The target is a MutT/nudix family protein from Thermaceae.

Target sequence: MSPWERILLEEILSEPVRLVKERVRTHTGRELTYVYRPGPVAASFVLPVTERGTALLVRQYRHPTGKFLLEVPAGKVDEGETPEAAARRELREEVGAEAETLIPLPSFHPQPSFTAVVFHPFLALKARVVTPPTLEEGELLESLELPLTEVYALLAKGEIQDASTALTLFYAEPHLKRLGLL

Starting minibinder sequence: NDLRKYKTPKAVVNEIERLVRIWQARRAAGLNDDITRDTLQTILALIDYLGEFSRPGKGVIVYDGDPPTPDQ

All structures and binding effects described here are computed predictions rather than measurements.

The first design combines I43L and L50V in the binder's second helix, and its predicted binding falls far below that of the starting sequence, which remains the parent sequence. Originally, I43 only grazes target L13, while L50 rests against target L19, V35 and F114. The variant has no reliable bound model, but the shorter valine may leave this hydrophobic patch underfilled.

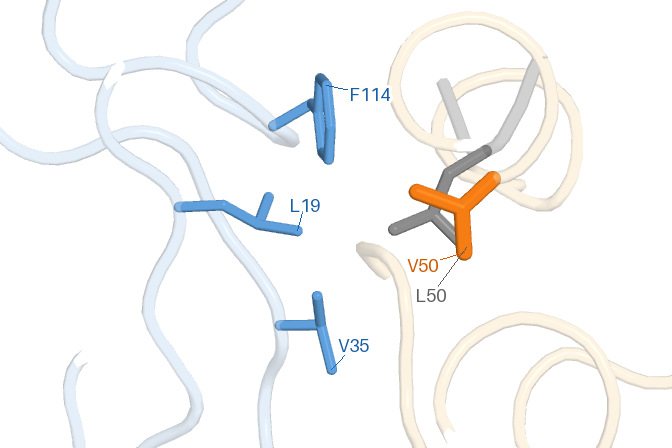
L50V with target L19, V35 and F114, showing the old side chain in gray, the new in orange and target residues in blue. Throughout, dashed lines are the polar contacts of just the one model drawn; the text counts only contacts that most of the models share.

With R27Y and L40V in place, the binder is predicted to bind much worse. In the parent sequence, R27 in the first helix forms a salt bridge with target E15, and L40 in the second covers target P16. The new complex is uncertain, although tyrosine cannot supply the positive charge and valine has less reach.

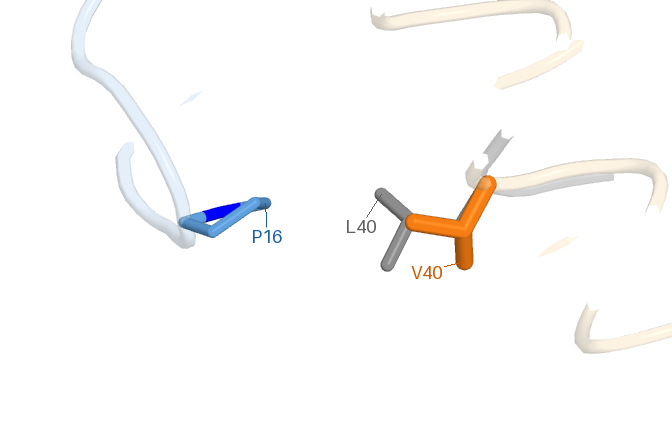
L40V beside target P16.

If R27P with R55P is tested, it is expected to come out far behind the parent sequence. Binder R27 pairs with target E15, whereas loop residue R55 only brushes target S113. No dependable placement emerges. Proline at 27 removes the charge and may also distort the helix.

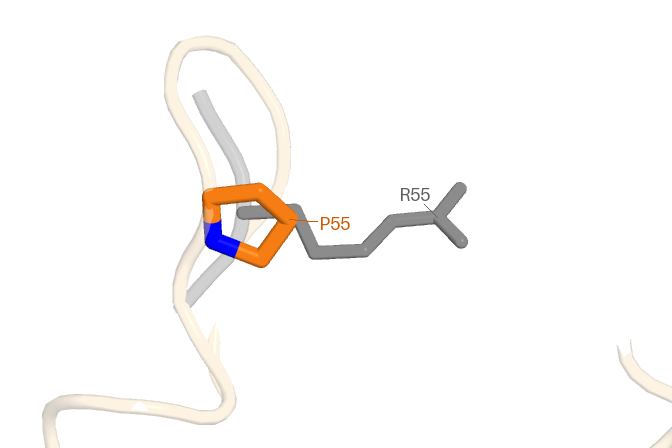
R55P, with no target residue near enough to show.

The G51E and V62Y variant outperforms the parent sequence in predicted binding, and both mutations are carried forward. Where G51 in the second helix scarcely reaches target Q111 and F114, glutamate lies against both and hydrogen-bonds to Q111, apparently filling unused space. In the binder's loop, Y62 keeps valine's backbone hydrogen bond and packing with target T33. Binder Y63 gains contact with target L32, while binder S54 loses target F114. Neither mutation can be credited alone.

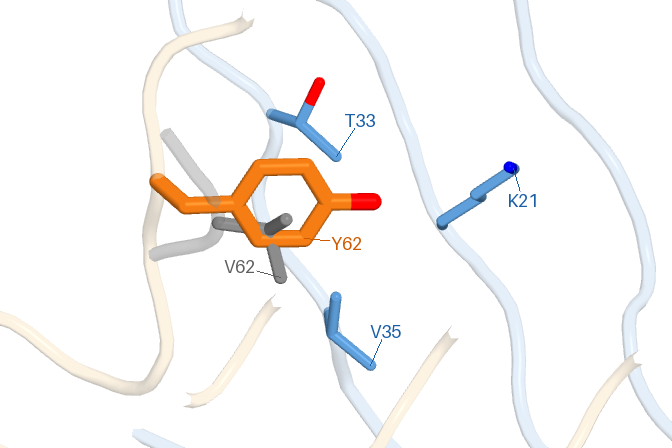
V62Y with target K21, T33 and V35.

Carrying E17Q and I43V, the binder is modeled as binding far worse than the new parent sequence. E17, in the first helix, touches target I12 and forms a salt bridge with target K21, while I43 has only marginal contact with target L13. The variant cannot be placed reliably, but losing the charge pair to a neutral glutamine is a plausible cost.

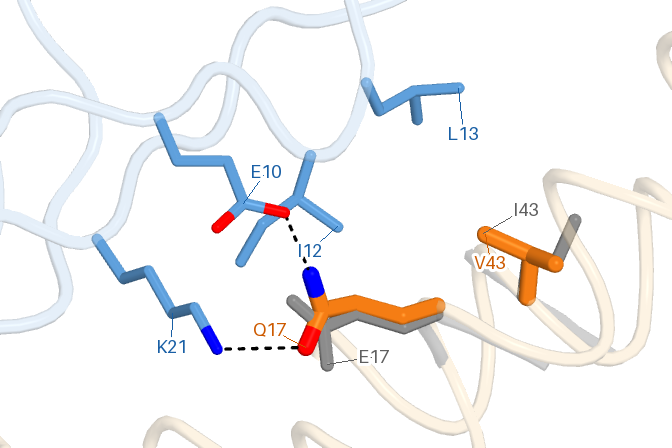
E17Q and I43V with target E10, I12, L13 and K21.

A design with the loop mutations G59Y and Y62S is expected to finish far behind the parent sequence. G59 sits at the fringe of target Y34 and S113, and Y62 lies along target T33. Without a trustworthy new complex, crowding at 59 and reduced packing at 62 remain conjectures.

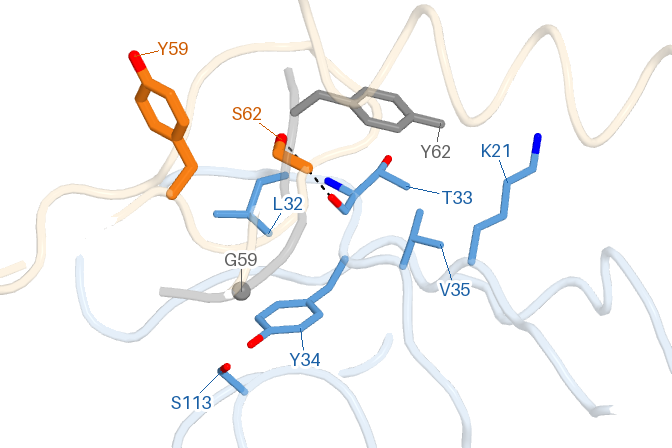
Y62S and G59Y with target K21, L32, T33, Y34, V35 and S113.

Predicted binding of the Y62Q and P68Q variant falls far short of the parent sequence. Binder Q62 retains the backbone hydrogen bond to target T33 but loses the packing, suggesting that backbone pairing alone is insufficient. Loop position 68 gives up a faint contact with target R30, and binder L50 separates from target V35.

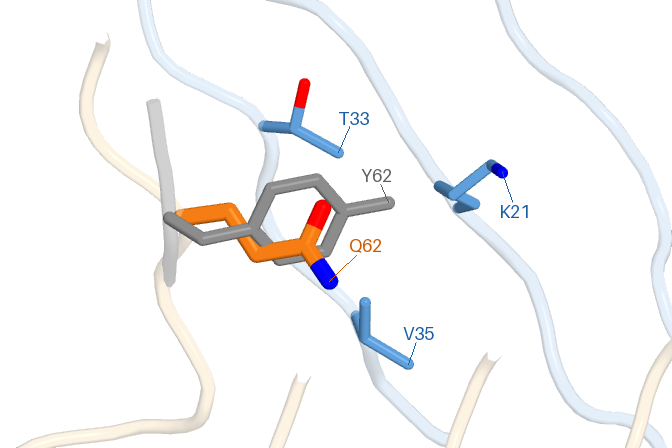
Y62Q with target K21, T33 and V35.

With G59S and Q72D, predicted binding is much weaker. Unlike glycine, S59 packs against and hydrogen-bonds to target Y34, while the binder's terminal position 72 stays unengaged. Binder S54, K58 and D64 gain contacts with target F114, S113 and T33, respectively, and L50 loses target V35. These mostly added contacts do not explain the decline.

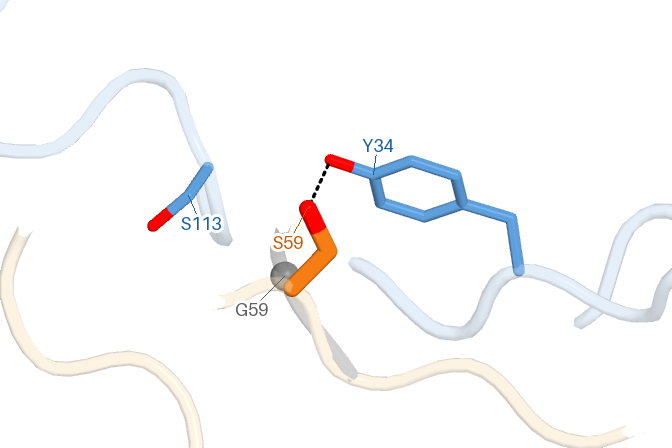
G59S with target Y34 and S113.

If Q24K with R55Y is tested, it is predicted to come out ahead, and this design becomes the parent sequence. Position 24 in the first helix has no stable target contact before or after, and Y55 gains only a glancing one with target Q111. Binder K58 adds a backbone hydrogen bond to target S113, while D64 loses its salt bridge with target R23. The contacts offer no clear reason for the gain.

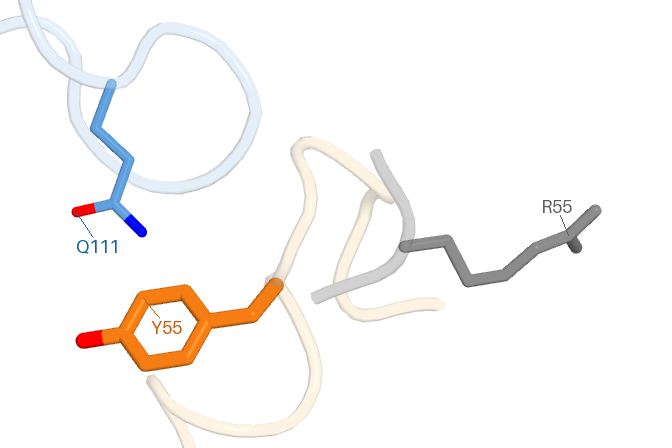
R55Y near target Q111, with the old binder superimposed on the new pose.

The L50F and S54V variant greatly underperforms the parent sequence in computed binding. Before mutation, binder L50 sits against target L19 and F114, and S54, a helical turn away, hydrogen-bonds to target Q111. The new arrangement is unresolved. Phenylalanine may be too bulky here, and valine lacks serine's hydroxyl.

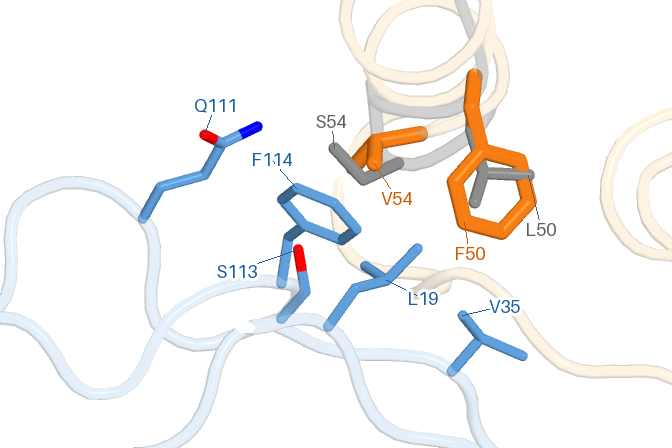
L50F and S54V with target L19, V35, Q111, S113 and F114.

With G59W and V60M in place, the binder is expected to bind far worse. V60 pairs its backbone with target V35 and nestles against target V35 and F114, but M60 instead meets target W4 and Y34. W59 loses even glycine's light contacts. Binder Y62 also loses its backbone bond to target T33, and I61 leaves target L32, suggesting that the larger side chains push the loop out of register with the target strand.

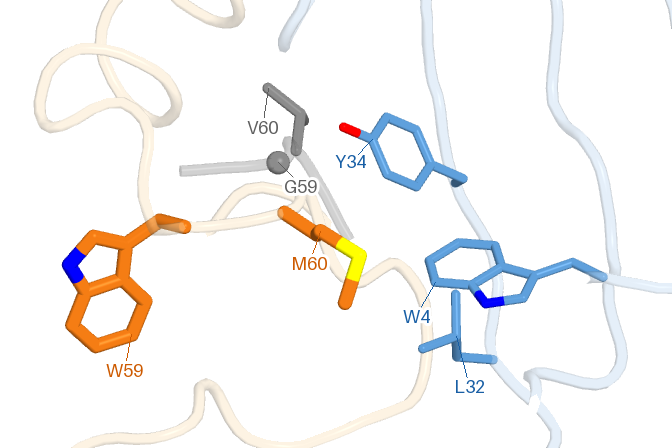
V60M and G59W with target W4, L32 and Y34, the old binder overlaid on the new pose.

The design combining N32D and P68D is predicted to come out ahead of the parent sequence and replaces it. Neither loop aspartate holds a lasting target contact; previously, N32 has none and P68 only skims target R30. Binder D64 regains its salt bridge with target R23. The benefit may be indirect, through loop geometry or added negative charge near the target's arginines.

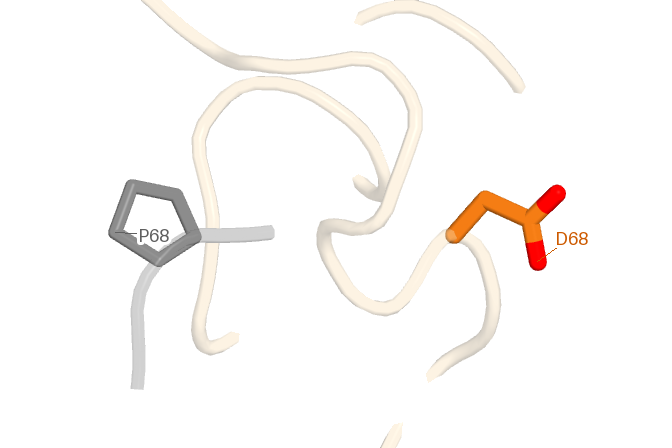
P68D, with the old binder overlaid on the new pose and no target residue close enough to show.

The D32N and Y62V variant, which restores two starting residues, underperforms the parent sequence in predicted binding. Binder position 32 remains unengaged. V62 preserves the interactions with target T33 but lacks tyrosine's contact with target V35, and binder Y63 loses target L32. This is consistent with a packing role for Y62, without isolating it.

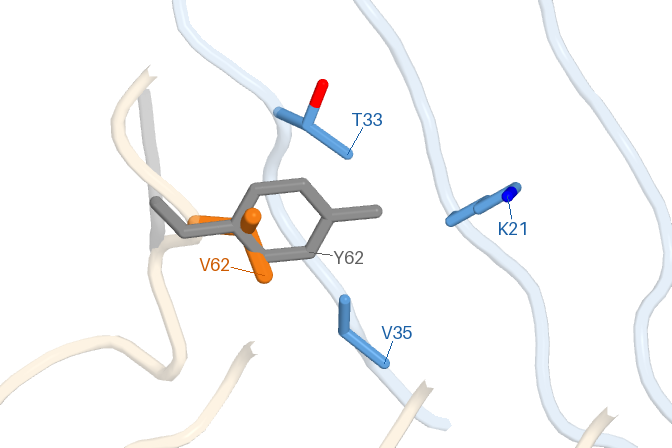
Y62V with target K21, T33 and V35.

With L40Y and I61A, the binder is predicted to bind much less well. Both positions keep their partners: target P16 for position 40, and target L32 and Y34 for position 61. However, binder V20, W23 and L50 lose target L13, E15 and L19, respectively. Despite new contacts with target F114 and E31, the size changes may unseat the helices.

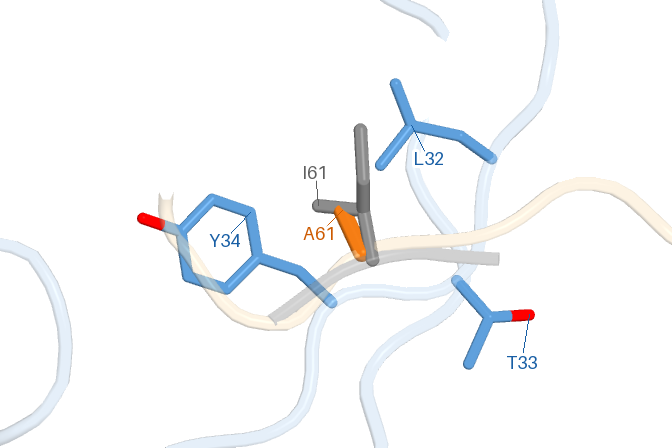
I61A with target L32, T33 and Y34.

If I47F with E51I is tested, it is expected to trail the parent sequence by a wide margin. In the second helix, F47 extends isoleucine's contact with target L19 to target V17, R37 and F114, while I51 keeps target F114 but loses target Q111. Packing also rearranges along the first helix, where V20 and W23 leave target L13. The bulkier ring and the missing hydrogen bond may both contribute.

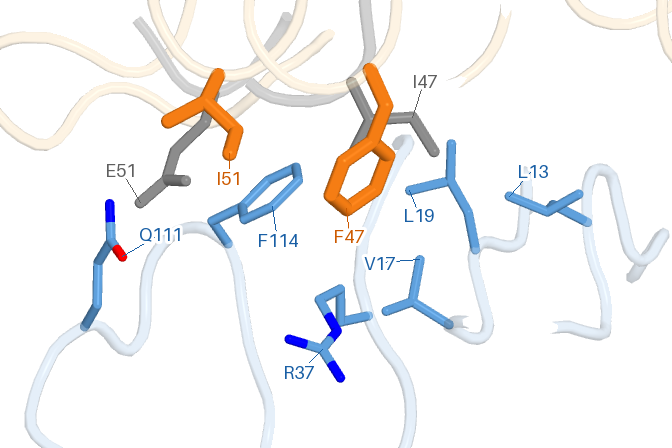
I47F and E51I with target L13, V17, L19, R37, Q111 and F114.

The E51V and Y55M variant's modeled binding falls below that of the parent sequence. V51 still touches target F114, as binder L50 now does, but glutamate's hydrogen bond and packing with target Q111 disappear. M55 also loses tyrosine's slight contact there. Hydrophobic side chains appear to be poor partners for this target amide.

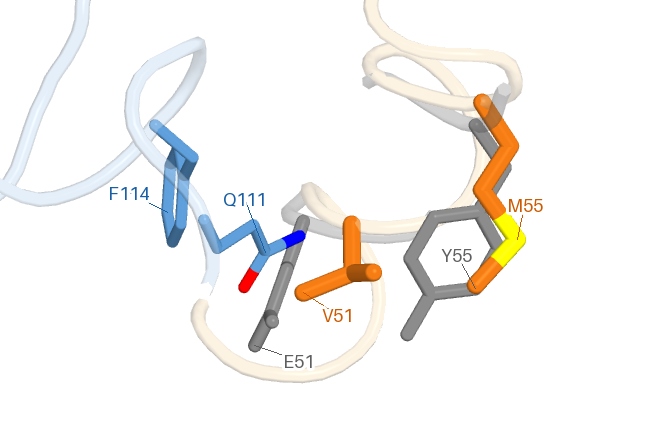
E51V and Y55M with target Q111 and F114.

The best design overall carries Q24K, N32D, G51E, R55Y, V62Y and P68D. It is predicted to bind far better than the starting sequence, with a confidently modeled interface.

Final sequence: NDLRKYKTPKAVVNEIERLVRIWKARRAAGLDDDITRDTLQTILALIDYLEEFSYPGKGVIYYDGDPDTPDQ

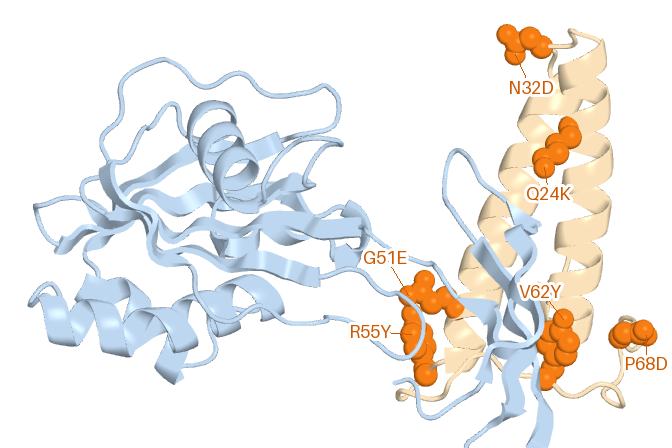
The final complex, with the target in pale blue, the binder in pale orange and side chains that differ from the start as orange spheres.

For this target, the predictions favor two closely fitted helices and a loop that pairs with a target strand. On the helices, binder V20 and W23 cover target L13, L40 and L44 cover target P16, and I47 and L50 cover target L19. Medium-sized aliphatic side chains appear best at 40, 47 and 50. Acidic E17 and basic R27 complement target K21 and E15, while E51 and S54 supply hydrogen bonds to target Q111.

In the loop, the models favor glycine at 59, valine at 60, isoleucine at 61 and tyrosine at 62, preserving backbone bonds and packing along target L32 to V35, with acidic D64 facing target R23. They disfavor bulk at 59 and 60, aromatic replacements at 40, 47 and 50, smaller side chains at 50, 61 and 62, hydrophobic replacements at 51, and loss of charge at 17 or 27. Because every design changes two residues together, these preferences at individual positions remain inferences.